Side-chain swaps in a minibinder against a MarR family regulator

The target is a DNA-binding MarR family transcriptional regulator from Seleniivibrio.

Target sequence: MFLLKELPDKKMIKLTSADDKSVDASAVIALLGILKASGDVLVEVEKFFAKNNLSQSRYIALSVLISRPDGLFPYELADHMGISRATVSSVIKGLESSGYIITVKSGDDKRMKKISSTPEGKKIHESLLSDYYAILTGLFGVHDKKDIKTVNAVMKGISEQVLNFKNKGQI

Starting binder sequence: SDKEEYKEYYRKQQEDYAREIISDFGVTDEDEIQSYLAFILSPDPDAELPLDPGSDLATLLRNMKASYNFIMGMIDRA

Predicted starting complex, target first:
Amino acid sequence: MFLLKELPDKKMIKLTSADDKSVDASAVIALLGILKASGDVLVEVEKFFAKNNLSQSRYIALSVLISRPDGLFPYELADHMGISRATVSSVIKGLESSGYIITVKSGDDKRMKKISSTPEGKKIHESLLSDYYAILTGLFGVHDKKDIKTVNAVMKGISEQVLNFKNKGQI
Amino acid sequence: SDKEEYKEYYRKQQEDYAREIISDFGVTDEDEIQSYLAFILSPDPDAELPLDPGSDLATLLRNMKASYNFIMGMIDRA
């Protein structure tokens, strides 16, 4: 994804590809446009979560913990999220400082500490889910089902081409 | 109209955009802001970011750095 204020225009694309006649500048601009739009969405999503002392990773962690009422050990949460131990430790610290999770003692060994969602964590998660979907719906705009179908087909085609390039050793 | 003009344009835009995002996350200390800007605008892939790697701001600043270096590389090839 791109976090830029402005993409390169068609003139810049043509200047940087002057020796390669196979380059389709319109296709390049379209794909860069998808990457820029993804970055613009990411910025707004992270601003939305930050208002509630969250991040996308903290929200996902909270979602996982809510689905597990018995709680999880930190290493289990890291495995579920596919993130490092250092990263999950930071995520846990942030959620604890906001009061959205607590550490509970599991057995007699204090190294055996589970983490579990609090009533406040469950409340904030549920209240934000509808707002999160409303933001995504609003950012997509007033496009009809035909436009959404076309966008989905194009993005699926891009994903298939990535696999094709990997299978051919081109990337 | 030339490479240096394009580079200065995108450097200024990236700095202004980064300041906007950093401010949105409540960072007001100018020395801290300058350290983040130095990270973003550095061509060094091994540049260090003095932030918790799990933070949302760190994620955004890394993406801003990658985006900036992409556009600078494109201009250099022109």
């Amino acid at each position: 994804m791109f976090l830029l204020k402005e993409l390169p225009d068609k003139k810049m694309i043509k200047l940087t590809s002057a020796d390669d006649k196979s380059v389709d500048a319109s296709a390049v601009i379209a794909l860069l446009g998808i990457l820029k739009a993804s970055g613009d969405v990411l910025v707004e999503v992270e601003k939305f979560f930050a208002k509630n002392n969250l991040s996308q990773s903290r929200y996902i962690a909270l979602s996982v913990l809510i689905s597990r009422p018995d709680g999880l050990f930190p290493y289990e949460l890291a495995d579920h999220m596919g993130i490092s131990r250092a990263t999950v430790s930071s995520v846990i610290k942030g959620l604890e400082s906001s009061g959205y999770i607590i550490t509970v003692k599991s057995g007699d060994d204090k190294r055996m500490k589970k983490i579990s969602s609090t009533p406040e964590g469950k409340k904030i998660h549920e209240s934000l889910l509808s707002d999160y979907y409303a933001i995504l719906t609003g950012l997509f705009g007033v496009h009809d089902k035909k436009d959404i179908k076309t966008v989905n087909a194009v993005m699926k085609g891009i994903s298939e081409q990535v696999l094709n390039f990997k299978n051919k050793g081109q990337i | 109209s030339d490479k240096e003009e394009y580079k200065e344009y995108y450097r200024k835009q990236q700095e202004d955009y980064a300041r906007e995002i950093i401010s949105d996350f409540g960072v007001t200390d100018e020395d801290e802001i300058q350290s983040y800007l130095a990270f973003i605008l550095s061509p060094d892939p091994d540049a260090e970011l003095p932030l918790d790697p799990g933070s949302d701001l760190a994620t955004l600043l890394r993406n801003m750095k990658a985006s900036y270096n992409f556009i600078m590389g494109m201009i250099d090839r022109a």

All structures and effects on binding described here are computed predictions, and none has been checked by experiment.

1. The first variant is S67Q. The binder's Ser67, in helix 3, hydrogen-bonds to the backbone of target Leu3 and sits against Leu3 and Leu4. The variant scores below the starting design. It has no reliably modelled binding position, so the glutamine's contacts are unknown. Plausibly the longer side chain cannot fit where serine reaches the target's backbone. Ser67 stays.

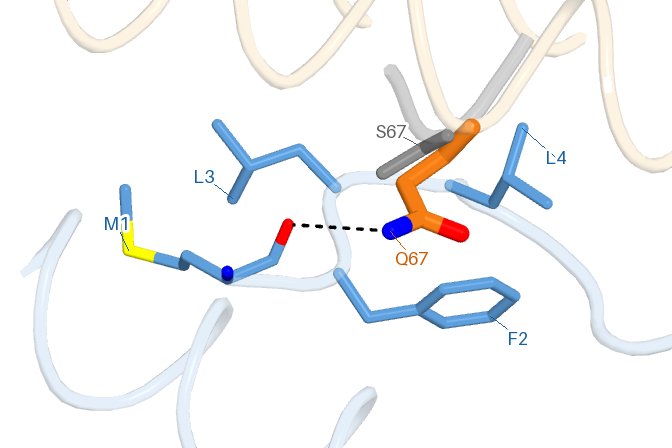
S67Q beside target Met1, Phe2, Leu3 and Leu4, with the old side chain in gray, the new one in orange and target residues in blue. Throughout, dashed lines are the polar contacts of just the one model drawn; the text goes by what most predictions agree on, which may be fewer bonds.

2. I40V+I71L changes two binder isoleucines: Ile40 in helix 2 has no lasting target contact, while Ile71 in helix 3 rests on target Pro8. The predicted effect is neutral, and neither swap is kept. Val40 remains out of contact, and Leu71 reaches target Leu4 as well as Pro8. Position 71 seems to accept either shape of this medium-sized hydrophobic side chain.

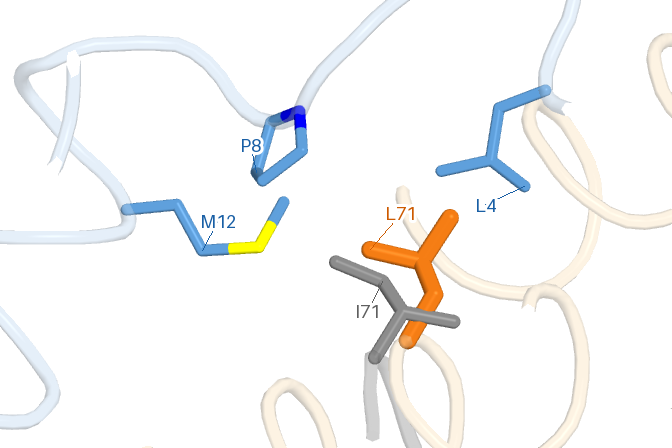
I71L with target Leu4, Pro8 and Met12.

3. D2E lengthens an acidic side chain at the start of binder helix 1, where Asp2 makes no consistent contact with the target. The variant scores level with the starting design and is set aside. Glu2 finds no partner either, which probably explains the result. Binder Leu60 loses its contact with target Glu46, with no evident link to the swap.

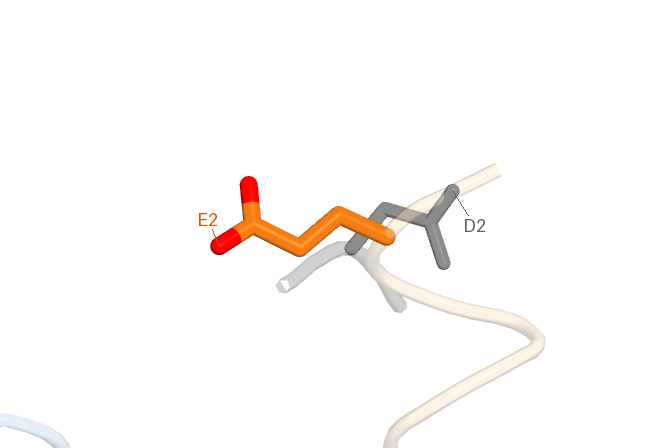
D2E, with no target residue near enough to be drawn.

4. Y6W+Q13E+S67E alters two binder helices. In helix 1, Tyr6 lies against target Met12, and Gln13 grazes target Lys5 and Glu6. In helix 3, Ser67 holds the backbone of target Leu3. The modelled interface deteriorates sharply, so the starting design stands. No dependable pose emerges, and the three effects cannot be separated. Given S67Q, a longer and now charged residue at 67 is a reasonable suspect.

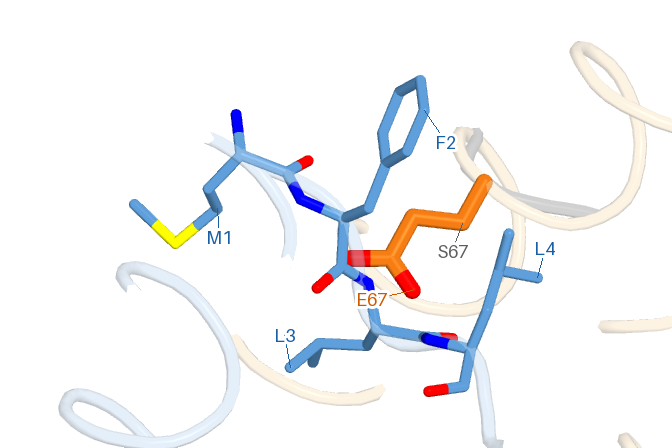
S67E laid onto the earlier design's pose, near target Met1, Phe2, Leu3 and Leu4.

5. S67Y puts an aromatic ring in place of the binder serine that nestles against target Leu3 and Leu4. It underperforms the starting design in silico and is dropped. Again, the binder's placement is too uncertain to read contacts from. Tyrosine still offers a hydroxyl, but much farther from the helix, which suggests that this site cares about size as well as hydrogen bonding.

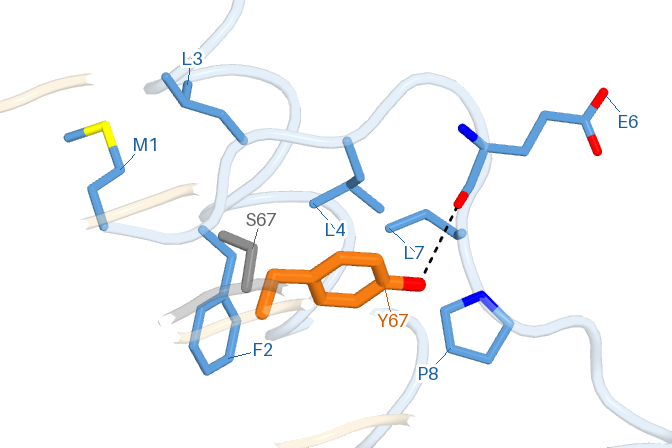
S67Y among target Met1 to Leu4 and Glu6 to Pro8.

6. In Y17F+D56E, binder Tyr17 of helix 1 starts out against target Leu3 and Leu4. Binder Asp56 of helix 3 touches target Ser55 and the like-charged Glu46. There is no appreciable predicted gain or loss, and the starting design is retained. Phe17 keeps both leucines and adds target Lys5, hinting that the ring matters more than the hydroxyl. Glu56 keeps the same neighbors without the close approach of charges, while binder Leu60 slips off target Glu46.

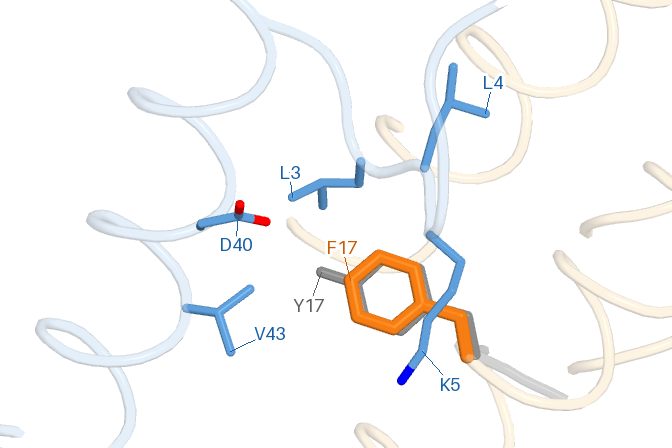
Y17F with target Leu3, Leu4, Lys5, Asp40 and Val43.

7. A78I enlarges the binder's last residue, an alanine just past helix 3 that only brushes target Leu15 and Thr16. The modelled interface improves, making this the best design so far. Ile78 packs against both residues. Nearby, binder Ile71 gains target Met12 and binder Arg77 gains target Thr16, although Leu60 loses target Glu46. The likely reason is that the branched hydrocarbon covers nonpolar surface that a lone methyl group leaves exposed.

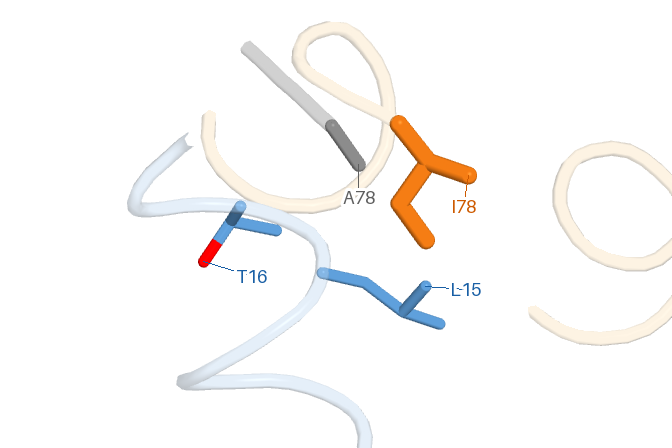
A78I beside target Leu15 and Thr16.

8. D2E is now made on the A78I design, in which binder Asp2 lies at the edge of contact with target Lys11. The modelled interface is about as good as before, so Asp2 stays. Glu2 does form a salt bridge with Lys11. Such peripheral ion pairs often earn little because water already solvates both charges well, and that may be the case here.

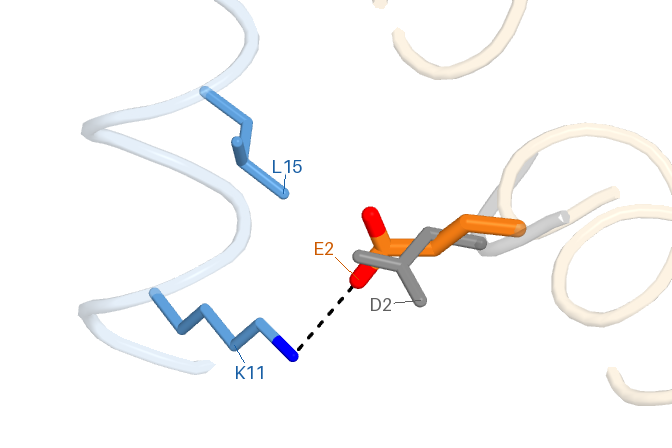
D2E with target Lys11 and Leu15.

9. D2A+Y6Q+D24A changes three residues of binder helix 1. Asp2 skims target Lys11, Tyr6 leans on target Met12, and Asp24 forms a salt bridge with target Lys47. The variant roughly ties with the best design so far and is not carried forward. Ala2 has no stable contact, Gln6 scarcely reaches Met12, and Ala24 still touches Lys47. Binder Glu20 switches its salt bridge from target Lys5 to Lys47, and Asp56 gains a hydrogen bond to target Ser57. These shifts may offset the losses, which include some packing by binder Phe25 and Ile71.

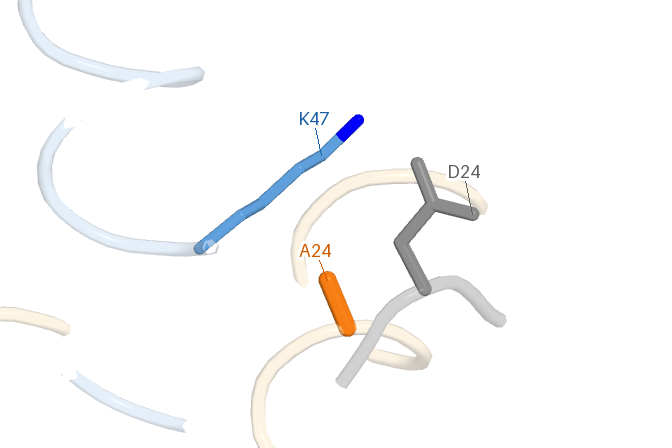
D24A next to target Lys47.

10. D56N+N63A+M74Y runs along binder helix 3. Asp56 hydrogen-bonds to target Ser55 close to the acidic Glu46, Asn63 contacts target Met1 and Leu3, and Met74 lies on target Pro8 and Thr16. The predicted effect is positive, and all three swaps join the best design so far. Asn56 hydrogen-bonds to target Glu46 and to the backbone of Glu46 and Leu54. Ala63 keeps Leu3, while Tyr74 adds target Met12 and a hydrogen bond to Thr16. Binder Leu60 also picks up target Val43 and Glu46. Relief of charge repulsion is a plausible contributor, but no swap is tested alone.

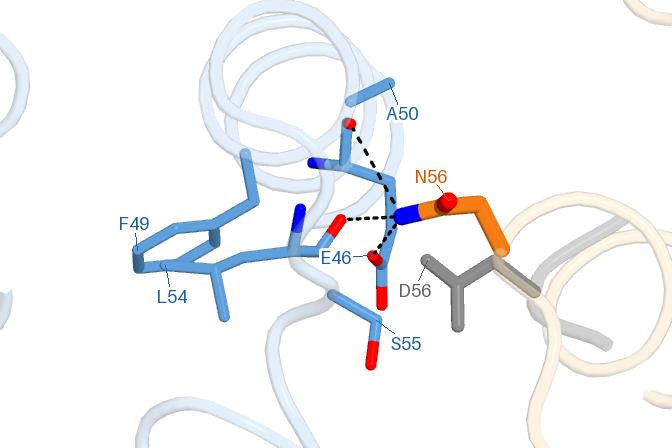
D56N with target Glu46, Phe49, Ala50, Leu54 and Ser55.

11. The next variant is E20Q+F25M+T59D. In binder helix 1, Glu20 pairs with target Lys5, and Phe25 spreads over target Glu46, Lys47 and Ala50. Thr59 in helix 3 lightly touches target Leu42 and Glu46. The result is a large predicted loss, and nothing is kept. Gln20 loses the salt bridge, Met25 retains only Lys47, and Asp59 places a negative charge near Glu46. Binder Ile21 gains target Val43, but Asp52 loses its hydrogen bond to target Ser90. Lost pairing, thinner packing and repulsion could each contribute.

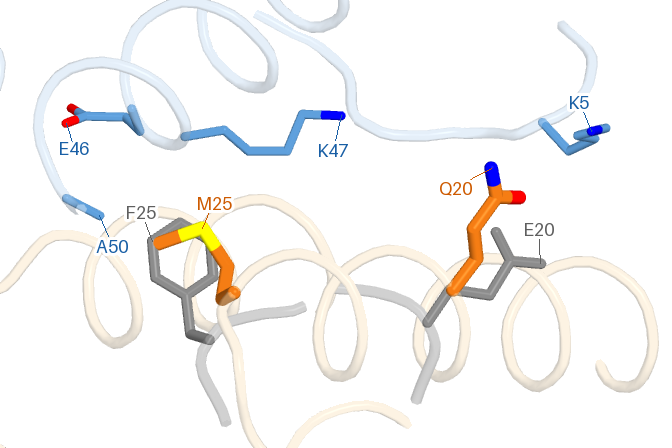
F25M and E20Q with target Lys5, Glu46, Lys47 and Ala50.

12. P53A+L60M+A63F involves the binder's loop residue Pro53, which touches target Ala86 and Ser90, and two residues of helix 3. Leu60 sits among target Leu3, Leu42, Val43 and Glu46, and Ala63 meets Leu3. This variant scores below the best design so far and is discarded. Met60 keeps leucine's partners and Phe63 adds target Met1 and Leu42, but Ala53 falls out of contact and binder Asp52 again loses target Ser90. Proline may brace the loop, or the new helix residues may fit less well despite their contacts.

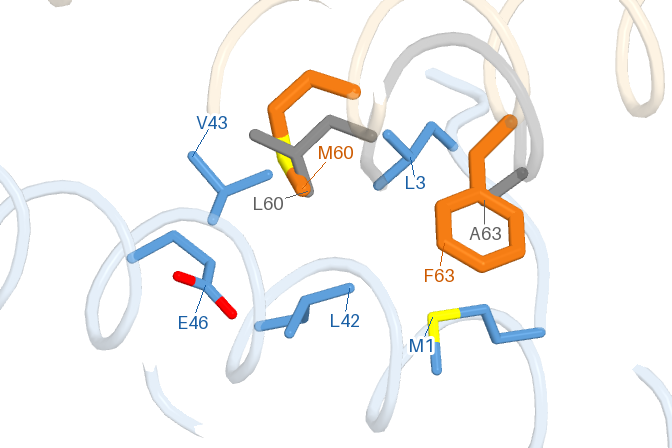
L60M and A63F among target Met1, Leu3, Leu42, Val43 and Glu46.

13. N56G+Y74M replaces binder Asn56, hydrogen-bonded to target Glu46 and the Leu54 backbone, and binder Tyr74, which covers target Pro8 and Met12 and hydrogen-bonds to Thr16. The pair outperforms the best design so far in silico and is adopted. Gly56 makes only faint contact, and Met74 keeps the packing without the hydrogen bond. In the adjoining loop, binder Asp52 gains a salt bridge with target Arg58, and the Gly54 backbone bonds to target Ser55. Glycine's flexibility may let the loop settle closer, though the two swaps are not separated.

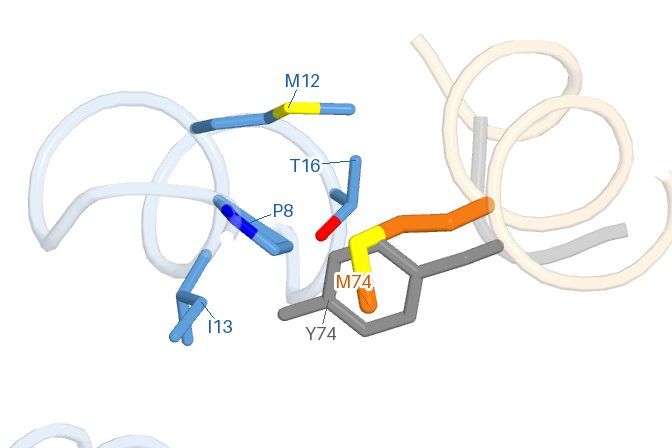
Y74M with target Pro8, Met12, Ile13 and Thr16.

14. I21V+L60S shortens two binder side chains that meet at target Val43: Ile21 from helix 1, and Leu60 from helix 3, which also contacts target Leu3, Leu42 and Glu46. The predicted effect is strongly negative, so both original residues stay. Val21 still reaches Val43, whereas Ser60 only grazes Leu3 and Val43. A small polar group left in a hydrophobic cluster is the likelier cause, though I21V may add to it.

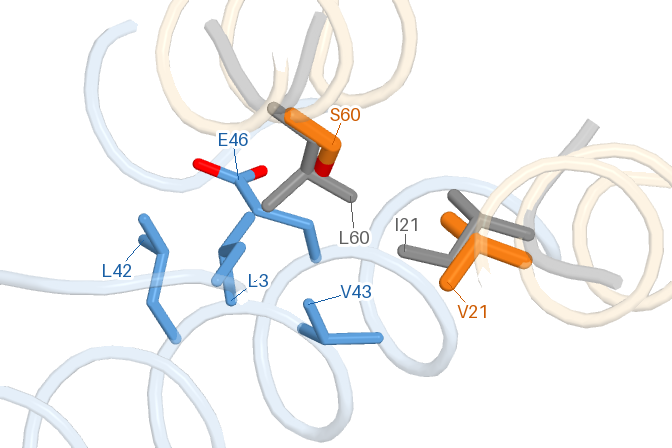
L60S and I21V with target Leu3, Leu42, Val43 and Glu46.

15. Y17W+S67I+I78V changes binder Tyr17, lying along target Leu3, Leu4 and Lys5; Ser67, bonded to the target's Leu3 backbone; and Ile78, resting on target Leu15 and Thr16. The variant scores far below the best design so far and is not kept. Trp17 and Val78 retain their neighbors. Ile67 touches target Phe2, Leu3 and Leu4 but cannot make the hydrogen bond, and binder Phe70 and Arg77 lose target Phe2 and Thr16, respectively. Extra bulk at 67 would fit every earlier swap there, although the other two changes may share responsibility.

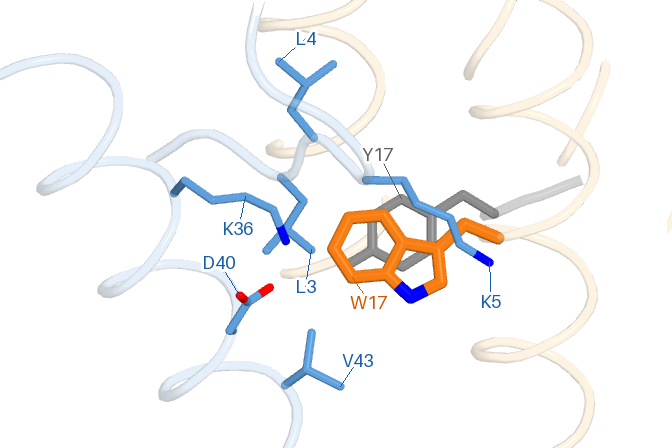
Y17W near target Leu3, Leu4, Lys5, Lys36, Asp40 and Val43.

The best design overall is variant 13, which differs from the start by D56G+N63A+A78I. It scores far above the starting design in silico, and its interface is modelled with confidence.

Final binder sequence: SDKEEYKEYYRKQQEDYAREIISDFGVTDEDEIQSYLAFILSPDPDAELPLDPGSGLATLLRAMKASYNFIMGMIDRI

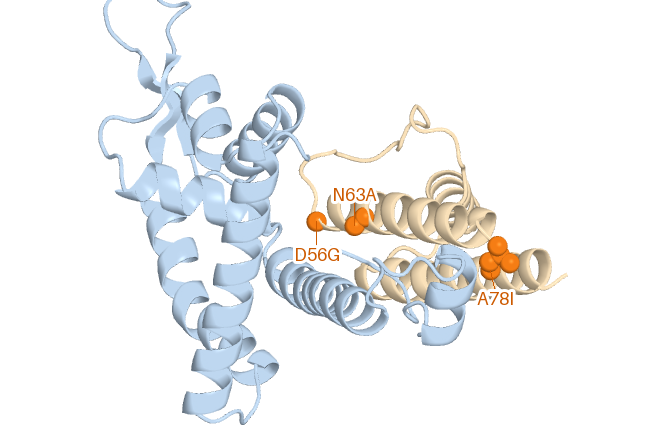
The whole final complex, with the target in pale blue, the binder in pale orange and the side chains that differ from the start as orange spheres.

The predictions favor a binder that closely grips the target's N-terminal loop. Binder Tyr10, Gln14 and Ser67 hydrogen-bond to its backbone, while Tyr17, Met64 and Phe70 cover its nonpolar side chains. Position 67 appears to need a small hydrogen-bonding residue, since every variant with something larger than serine brings a predicted loss.

They also favor hydrophobic coverage on either side. Binder Leu60 sits among target Leu3, Leu42 and Val43, with Ile21 and the aromatic Phe25 along the same target helix. Binder Ile71, Met74, Ile75 and Ile78 cover the target from Pro8 to Thr16, and isoleucine at 78 is the only predicted gain traced to a single swap.

Near target Glu46, the favored designs have a neutral residue at binder position 56, accompanied by alanine at 63, and keep the Asp52 and Pro53 loop against target Ser90. The predictions argue against bulk at 67 and, on the less direct evidence of combined swaps, against a small polar residue at 60, an acid at 59 or removal of Pro53. An added salt bridge from binder position 2 brings no predicted benefit.